Designing a minibinder against a bacterial NIPSNAP domain-containing protein

Target sequence: MYISRLTFHTLPGRTHEVEEKLITLLHWVEKAGGGRARVMRTHFGSLGAPDLIFEQEVEDPGTLETQIKKVTENRDFQQWAKEVSALLEQSSKRELYQITSPQSRVISLGEAA

Starting binder sequence: GEFSLQEFLGIDLDEASDAERLLFIYAFNFFDDVKLIHPDASPEEYREIAAGAEAELERSLRRAGVSAEERERRLARYREAVEAVLASR

In silico complex, binder last:
């Protein structure tokens, strides 16, 4: 199980506009079979923190690749991508996190008790 | 069939070495740049992005303690992945 994050650094004063466009991405990802997605706005962040995050859970990177391909097949995708890019201070980046299992600790805890 | 970066690389992230994980991450980021982030960029812009990312991948492999011989193989494979992704557009 993995967490995928797309990070967005918006131009000054344009965060709300990008957030609205990320709702469209949320819809497309859901239609592509991607559940458990969310848009988050950074309220307080350290220097360099993104202004918005698009986050989703995925079973594996192959599932994510399939969903990306389906999202890009939407008729409005090219215009959406152009409009989002025009509102960003820098290119969006993707980070992929592997969720660590608490079960890796169970054997050690059981033996100690 | 359609091109699959995961099948092209053949890396199981659950069992991957540090070098394999780094290669996968950078190749997937390039796939993302071409397909989702910058779908209307020129081939020259994509190659500039790829070149910058390759330099970062080389530095990351060094920090992970990957040998010079393996770094060379992984960077060559990264470049193959870049060309495969571009050809799949």
């Amino acid at each position: 199980m993995y967490i995928s994050r797309l990070t967005f650094h918006t131009l000054p004063g344009r965060t709300h506009e990008v957030e609205e466009k990320l709702i469209t991405l949320l819809h497309w990802v859901e239609k592509a079979g991607g559940g458990r997605a969310r848009v988050m706005r950074t309220h307080f962040g350290s220097l360099g923190a993104p202004d918005l995050i698009f986050e989703q859970e995925v079973e594996d990177p192959g599932t994510l690749e399939t969903q990306i391909k389906k999202v890009t097949e939407n008729r409005d995708f090219q215009q959406w991508a152009k409009e989002v890019s025009a509102l960003l201070e820098q290119s969006s980046k993707r980070e992929l996190y592997q969720i660590t299992s608490p079960q890796s600790r169970v054997i050690s805890l059981g033996e100690a008790a | 069939g359609e091109f699959s970066l995961q099948e092209f690389l053949g890396i199981d992230l659950d069992e991957a070495s540090d070098a394999e994980r780094l290669l996968f991450i950078y190749a997937f980021n390039f796939f993302d740049d071409v397909k989702l982030i910058h779908p209307d960029a020129s081939p020259e812009e994509y190659r500039e992005i790829a070149a910058g990312a390759e330099a970062e991948l080389e530095r990351s492999l060094r920090r992970a303690g990957v040998s010079a011989e393996e770094r060379e193989r992984r960077l060559a494979r990264y470049r193959e992945a870049v060309e495969a992704v571009l050809a799949s557009r």

None of these binders was made or tested, so every structure and outcome is a prediction.

Step 1. Problem: What does K35R+P39Q, in the binder's second helix and the following loop, do? Solution: It is predicted to destabilize the complex, so the starting design stays. Binder Pro39 lies against target Phe77, Gln78 and Ala81, while Lys35 only grazes the surface. Losing the proline's packing may matter, but the variant cannot be placed reliably, and neither mutation is tested alone.

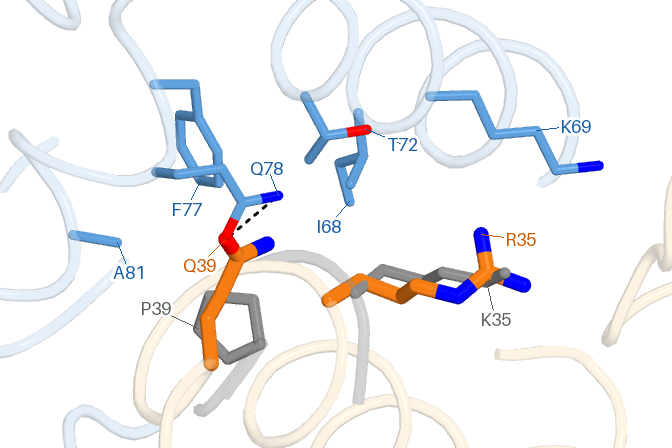
K35R+P39Q near target Ile68, Phe77, Gln78 and Ala81, with old side chains gray, new ones orange and target residues blue. Throughout, dashed lines are the polar contacts of just the one model drawn; some don't hold up in repeat predictions, and the text doesn't count them.

Step 2. Problem: How does I37F, in the second helix, fare? Solution: It brings a large predicted gain and becomes the best design so far. Binder Ile37 reaches only target Ser92, whereas Phe37 also meets target Leu6 and Phe8, suggesting that the ring fills a hydrophobic patch beyond isoleucine's reach. Elsewhere, binder Gln6 and Ile25 gain packing against target Pro61 and Leu96, respectively, and binder Asn29 hydrogen-bonds to the backbone of target Arg94.

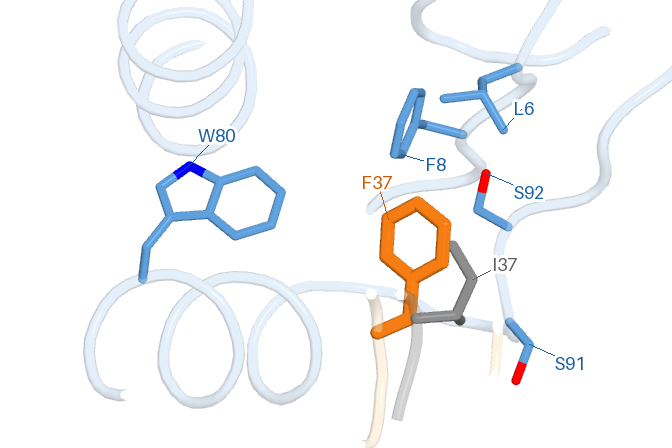
I37F beside target Leu6, Phe8, Trp80 and Ser92.

Step 3. Problem: What follows from the loop mutations D14W+P39L? Solution: The predicted loss is large, and both are dropped. Binder Asp14 hydrogen-bonds to target Tyr2 and Gln98, and Pro39 rests on the target helix carrying Phe77. Removing the carboxylate or the proline's rigidity could be responsible, but the new binding mode is uncertain.

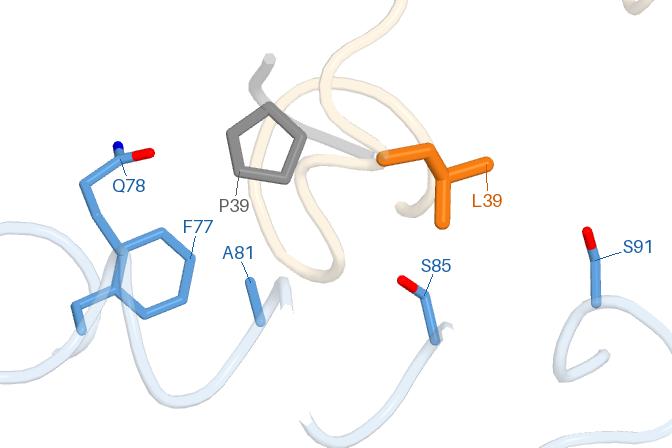
P39L, overlaid on the earlier design's pose, near target Phe77, Gln78 and Ala81.

Step 4. Problem: What about N29E+F31I, both in the second helix? Solution: The pair is predicted to destabilize the complex greatly and is discarded. It replaces binder Asn29, which bonds to the backbone of target Arg94, and binder Phe31, which leans on target Glu65 and Ile68. No dependable arrangement emerges to show which change matters more.

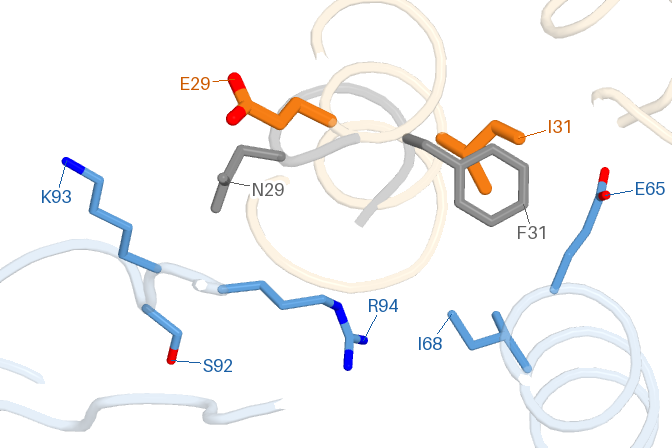
N29E+F31I near target Glu65, Ile68 and Arg94.

Step 5. Problem: What does N29L do on its own? Solution: It causes a large predicted loss, so the binder keeps Asn29. Leucine is similar in size, but its side chain cannot hydrogen-bond to the backbone of target Arg94. Although the variant's placement is unresolved, this suggests that asparagine's amide matters.

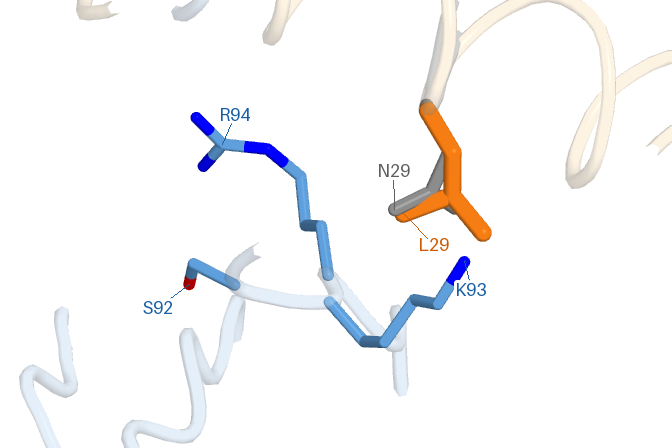
N29L, overlaid on the earlier design's pose, beside target Ser92, Lys93 and Arg94.

Step 6. Problem: How does the complex respond to L5N, in the first helix? Solution: A large loss is predicted, and Leu5 stays. This binder residue bonds to target Glu65 through its backbone, which asparagine could also do, so that contact does not explain the result. The variant has no reliable pose; perhaps leucine helps position the helix.

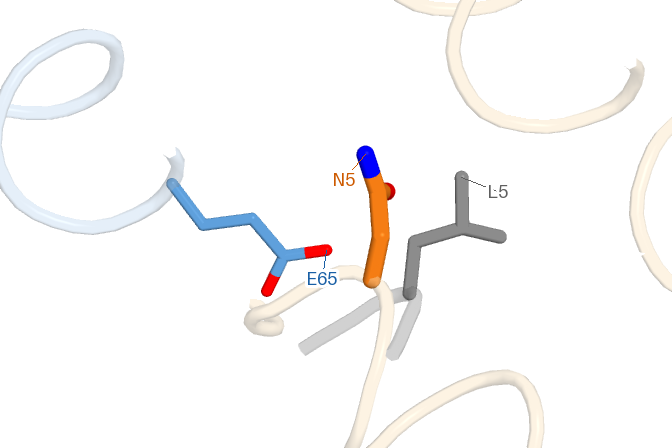
L5N beside target Glu65.

Step 7. Problem: What is the effect of D33L, in the second helix? Solution: It is predicted to destabilize the complex severely and is dropped. Binder Asp33 only brushes target Ser91, and the variant cannot be positioned with confidence, so the contacts leave the loss unexplained.

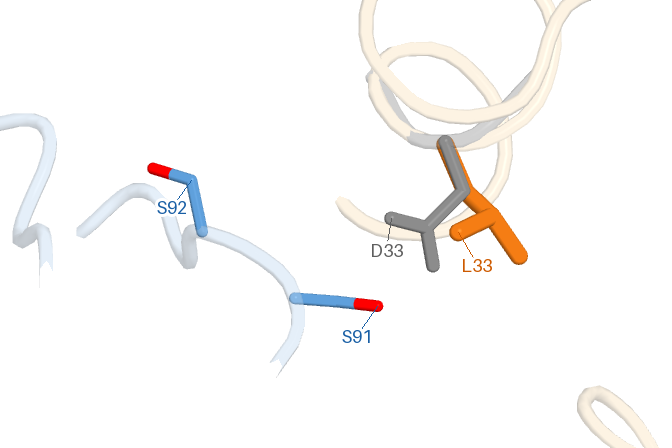
D33L near target Ser91 and Ser92.

Step 8. Problem: What comes of I25V, earlier in that helix? Solution: The result is a predicted loss, and the binder retains Ile25. Isoleucine touches target Leu96, while valine, one carbon smaller, makes no lasting target contact. The extra hydrophobic reach appears useful.

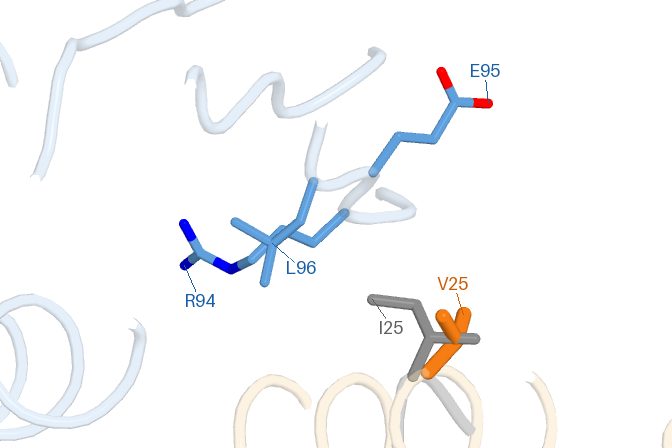
I25V near target Arg94, Glu95 and Leu96.

Step 9. Problem: How does H38L, just past the second helix, compare? Solution: Predicted stability is essentially unchanged, so His38 remains. Binder Leu38 gives up histidine's hydrogen bond to target Ser91 and only skims that residue and Ser85. Meanwhile binder Phe37 gains contact with target Trp80, which may compensate.

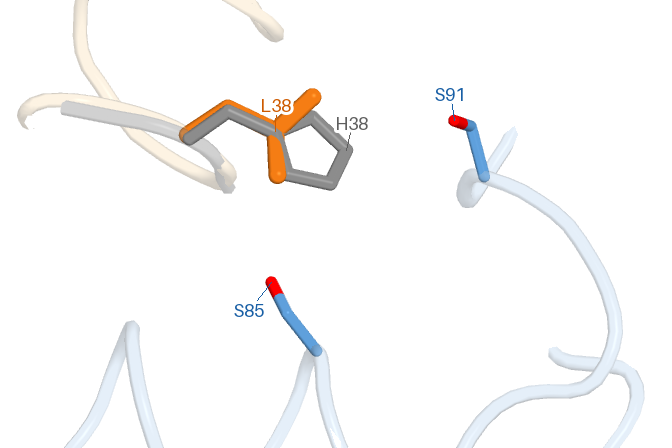
H38L near target Ser85 and Ser91.

Step 10. Problem: What happens with Q6T+F31Y, in the first and second helices? Solution: The pair is predicted to stabilize the complex and joins I37F in the best design so far. Binder Thr6 loses glutamine's hydrogen bond to the backbone of target Gly62, but nestles against target Pro61, Gly62 and Glu65. It also adds a side-chain hydrogen bond to Glu65 alongside the existing backbone one. Binder Tyr31 preserves the packing against target Glu65 and Ile68. Threonine's hydroxyl may help, but neither mutation can be credited alone.

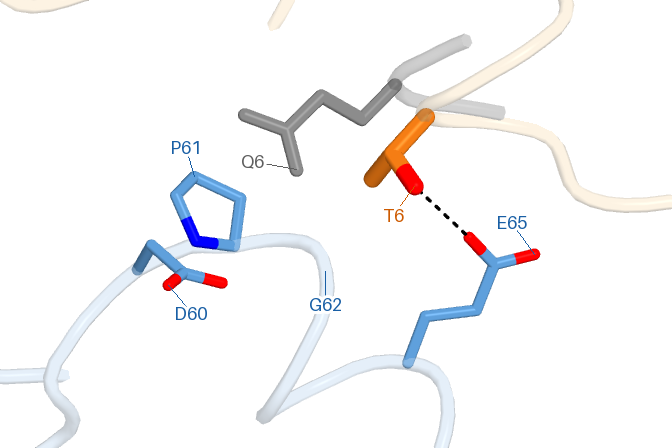
Q6T beside target Pro61, Gly62 and Glu65.

Step 11. Problem: Where does K35L, in the second helix, lead? Solution: Predicted stability stays about level, and the mutation is not kept. Binder Lys35 hardly reaches target Thr72 and Phe77, whereas Leu35 settles against target Ile68. Binder Tyr31 loses its own contact with Ile68 while gaining a hydrogen bond to target Glu65, so the changes may cancel.

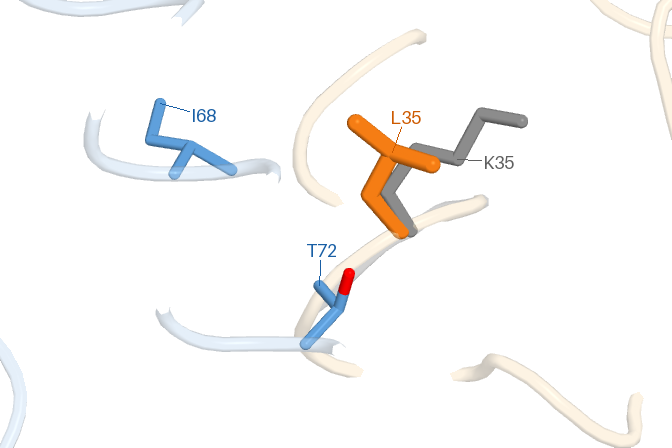
K35L near target Ile68 and Thr72.

Step 12. Problem: What does L13Y do in the loop between the first two helices? Solution: It yields a predicted gain and is carried forward. Binder Tyr13 keeps leucine's contact with target Pro61 but not with target Tyr2. Binder Asp14 also loses its hydrogen bonds to target Tyr2 and Gln98, and binder Phe24 leaves target Leu96. These lost contacts do not explain the improvement.

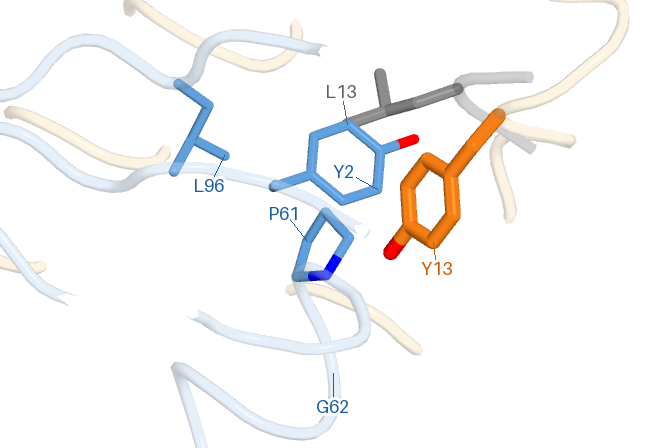
L13Y near target Tyr2, Pro61 and Leu96.

Step 13. Problem: How does Y13M fare at the same position? Solution: It is predicted to destabilize the complex, so Tyr13 stays. Methionine still touches target Pro61, binder Asp14 regains its bond to target Tyr2, and binder Phe24 and Ile25 meet target Leu96. An aromatic ring may suit the proline better than a flexible chain does, though the contacts alone cannot show this.

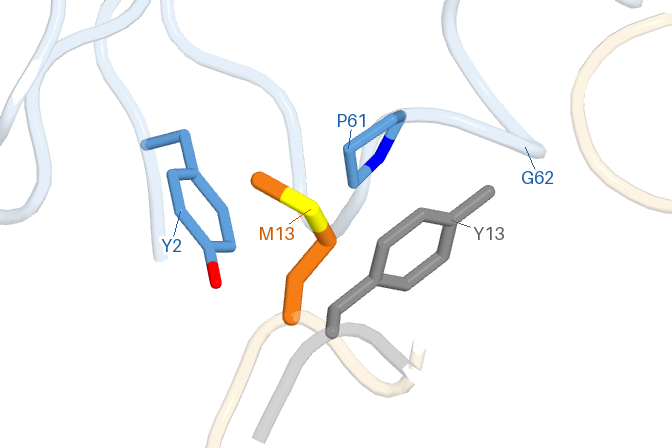
Y13M near target Tyr2, Pro61 and Gly62.

Step 14. Problem: What results from F28V+F37Y, both in the second helix? Solution: A large predicted loss rules the pair out. Binder Phe28 spans target Leu64, Glu65, Ile68 and Arg94, while Val28 merely grazes Arg94. Binder Tyr37 hydrogen-bonds to target Ser92 but loses the packing against target Leu6 and Phe8. Either loss of hydrophobic contact could be costly, and new contacts elsewhere do not appear to compensate.

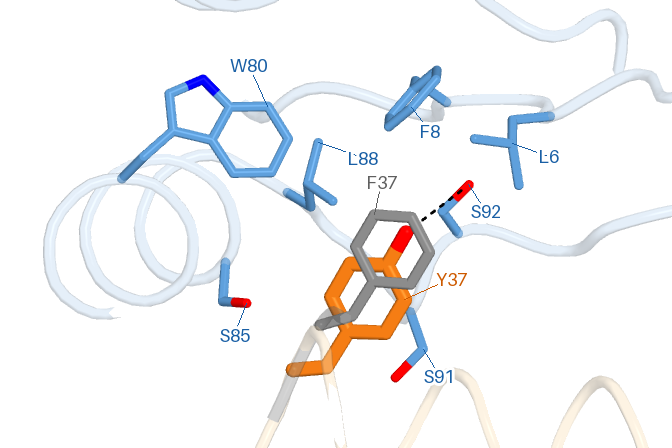
F37Y near target Leu6, Phe8, Trp80 and Ser92.

Step 15. Problem: What about the loop mutations F3Y+Y13R? Solution: Together they give a predicted loss, and the best design so far stands. Binder Tyr3 keeps the backbone hydrogen bond to target Lys69. Binder Arg13 trades target Pro61 for contact with target Tyr2 and a salt bridge to target Asp60. This fits a preference for a ring at position 13, although F3Y may contribute.

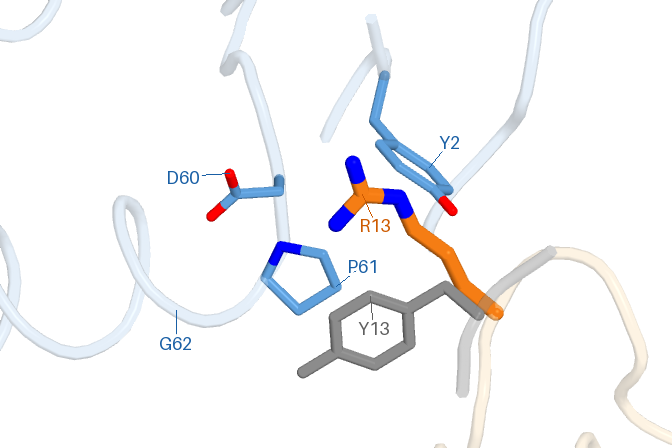
Y13R near target Tyr2, Asp60 and Pro61.

Step 16. Problem: What does F28S+K35S do in the second helix? Solution: It is predicted to destabilize the complex greatly and is not adopted. Binder Ser28 holds none of phenylalanine's contacts, while Ser35, like lysine, only skirts target Thr72 and Phe77. Binder Tyr31 also loses target Ile68. The missing ring is the likelier cause, though this step does not isolate it.

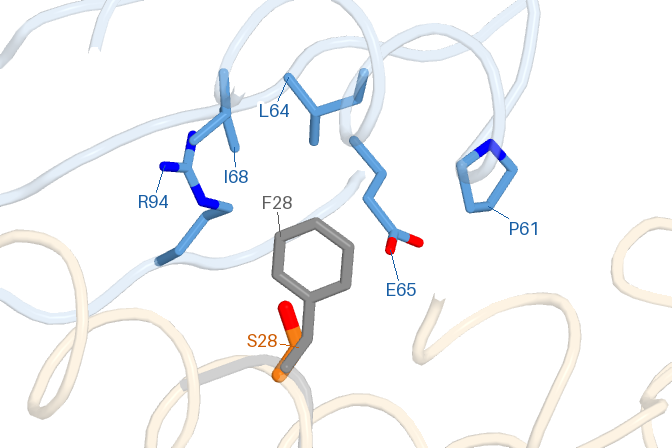
F28S near target Leu64, Glu65, Ile68 and Arg94.

The best design overall carries Q6T+L13Y+F31Y+I37F, a large predicted gain over the start: GEFSLTEFLGIDYDEASDAERLLFIYAFNFYDDVKLFHPDASPEEYREIAAGAEAELERSLRRAGVSAEERERRLARYREAVEAVLASR

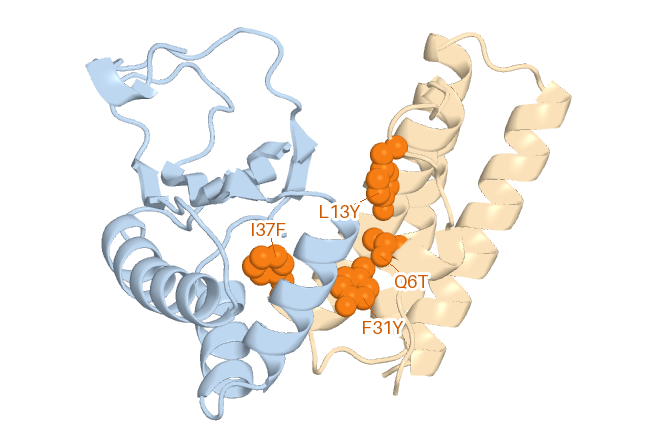
The final complex, with the target pale blue, the binder pale orange and side chains that differ from the start as orange spheres.

Against this target, the predictions favor aromatic side chains along the binder's second helix: Phe37 against target Leu6 and Phe8, Phe28 across target Leu64, Glu65, Ile68 and Arg94, and a ring at position 31 over target Glu65 and Ile68. At binder position 13, beside target Pro61, they prefer tyrosine to leucine or methionine.

Polar contacts surround this packing in the favored model. Binder Ser4, Thr6 and the Leu5 backbone hydrogen-bond to target Glu65, while target Arg94 takes a backbone hydrogen bond from binder Asn29 and a salt bridge from binder Asp32.

The predictions argue against leucine at binder positions 29 and 33, asparagine at 5 and valine at 25. Shrinking binder Phe28 or replacing Pro39 also looks risky, though that evidence comes only from paired mutations. Leucine at binder position 35 or 38 is tolerated but offers no predicted gain.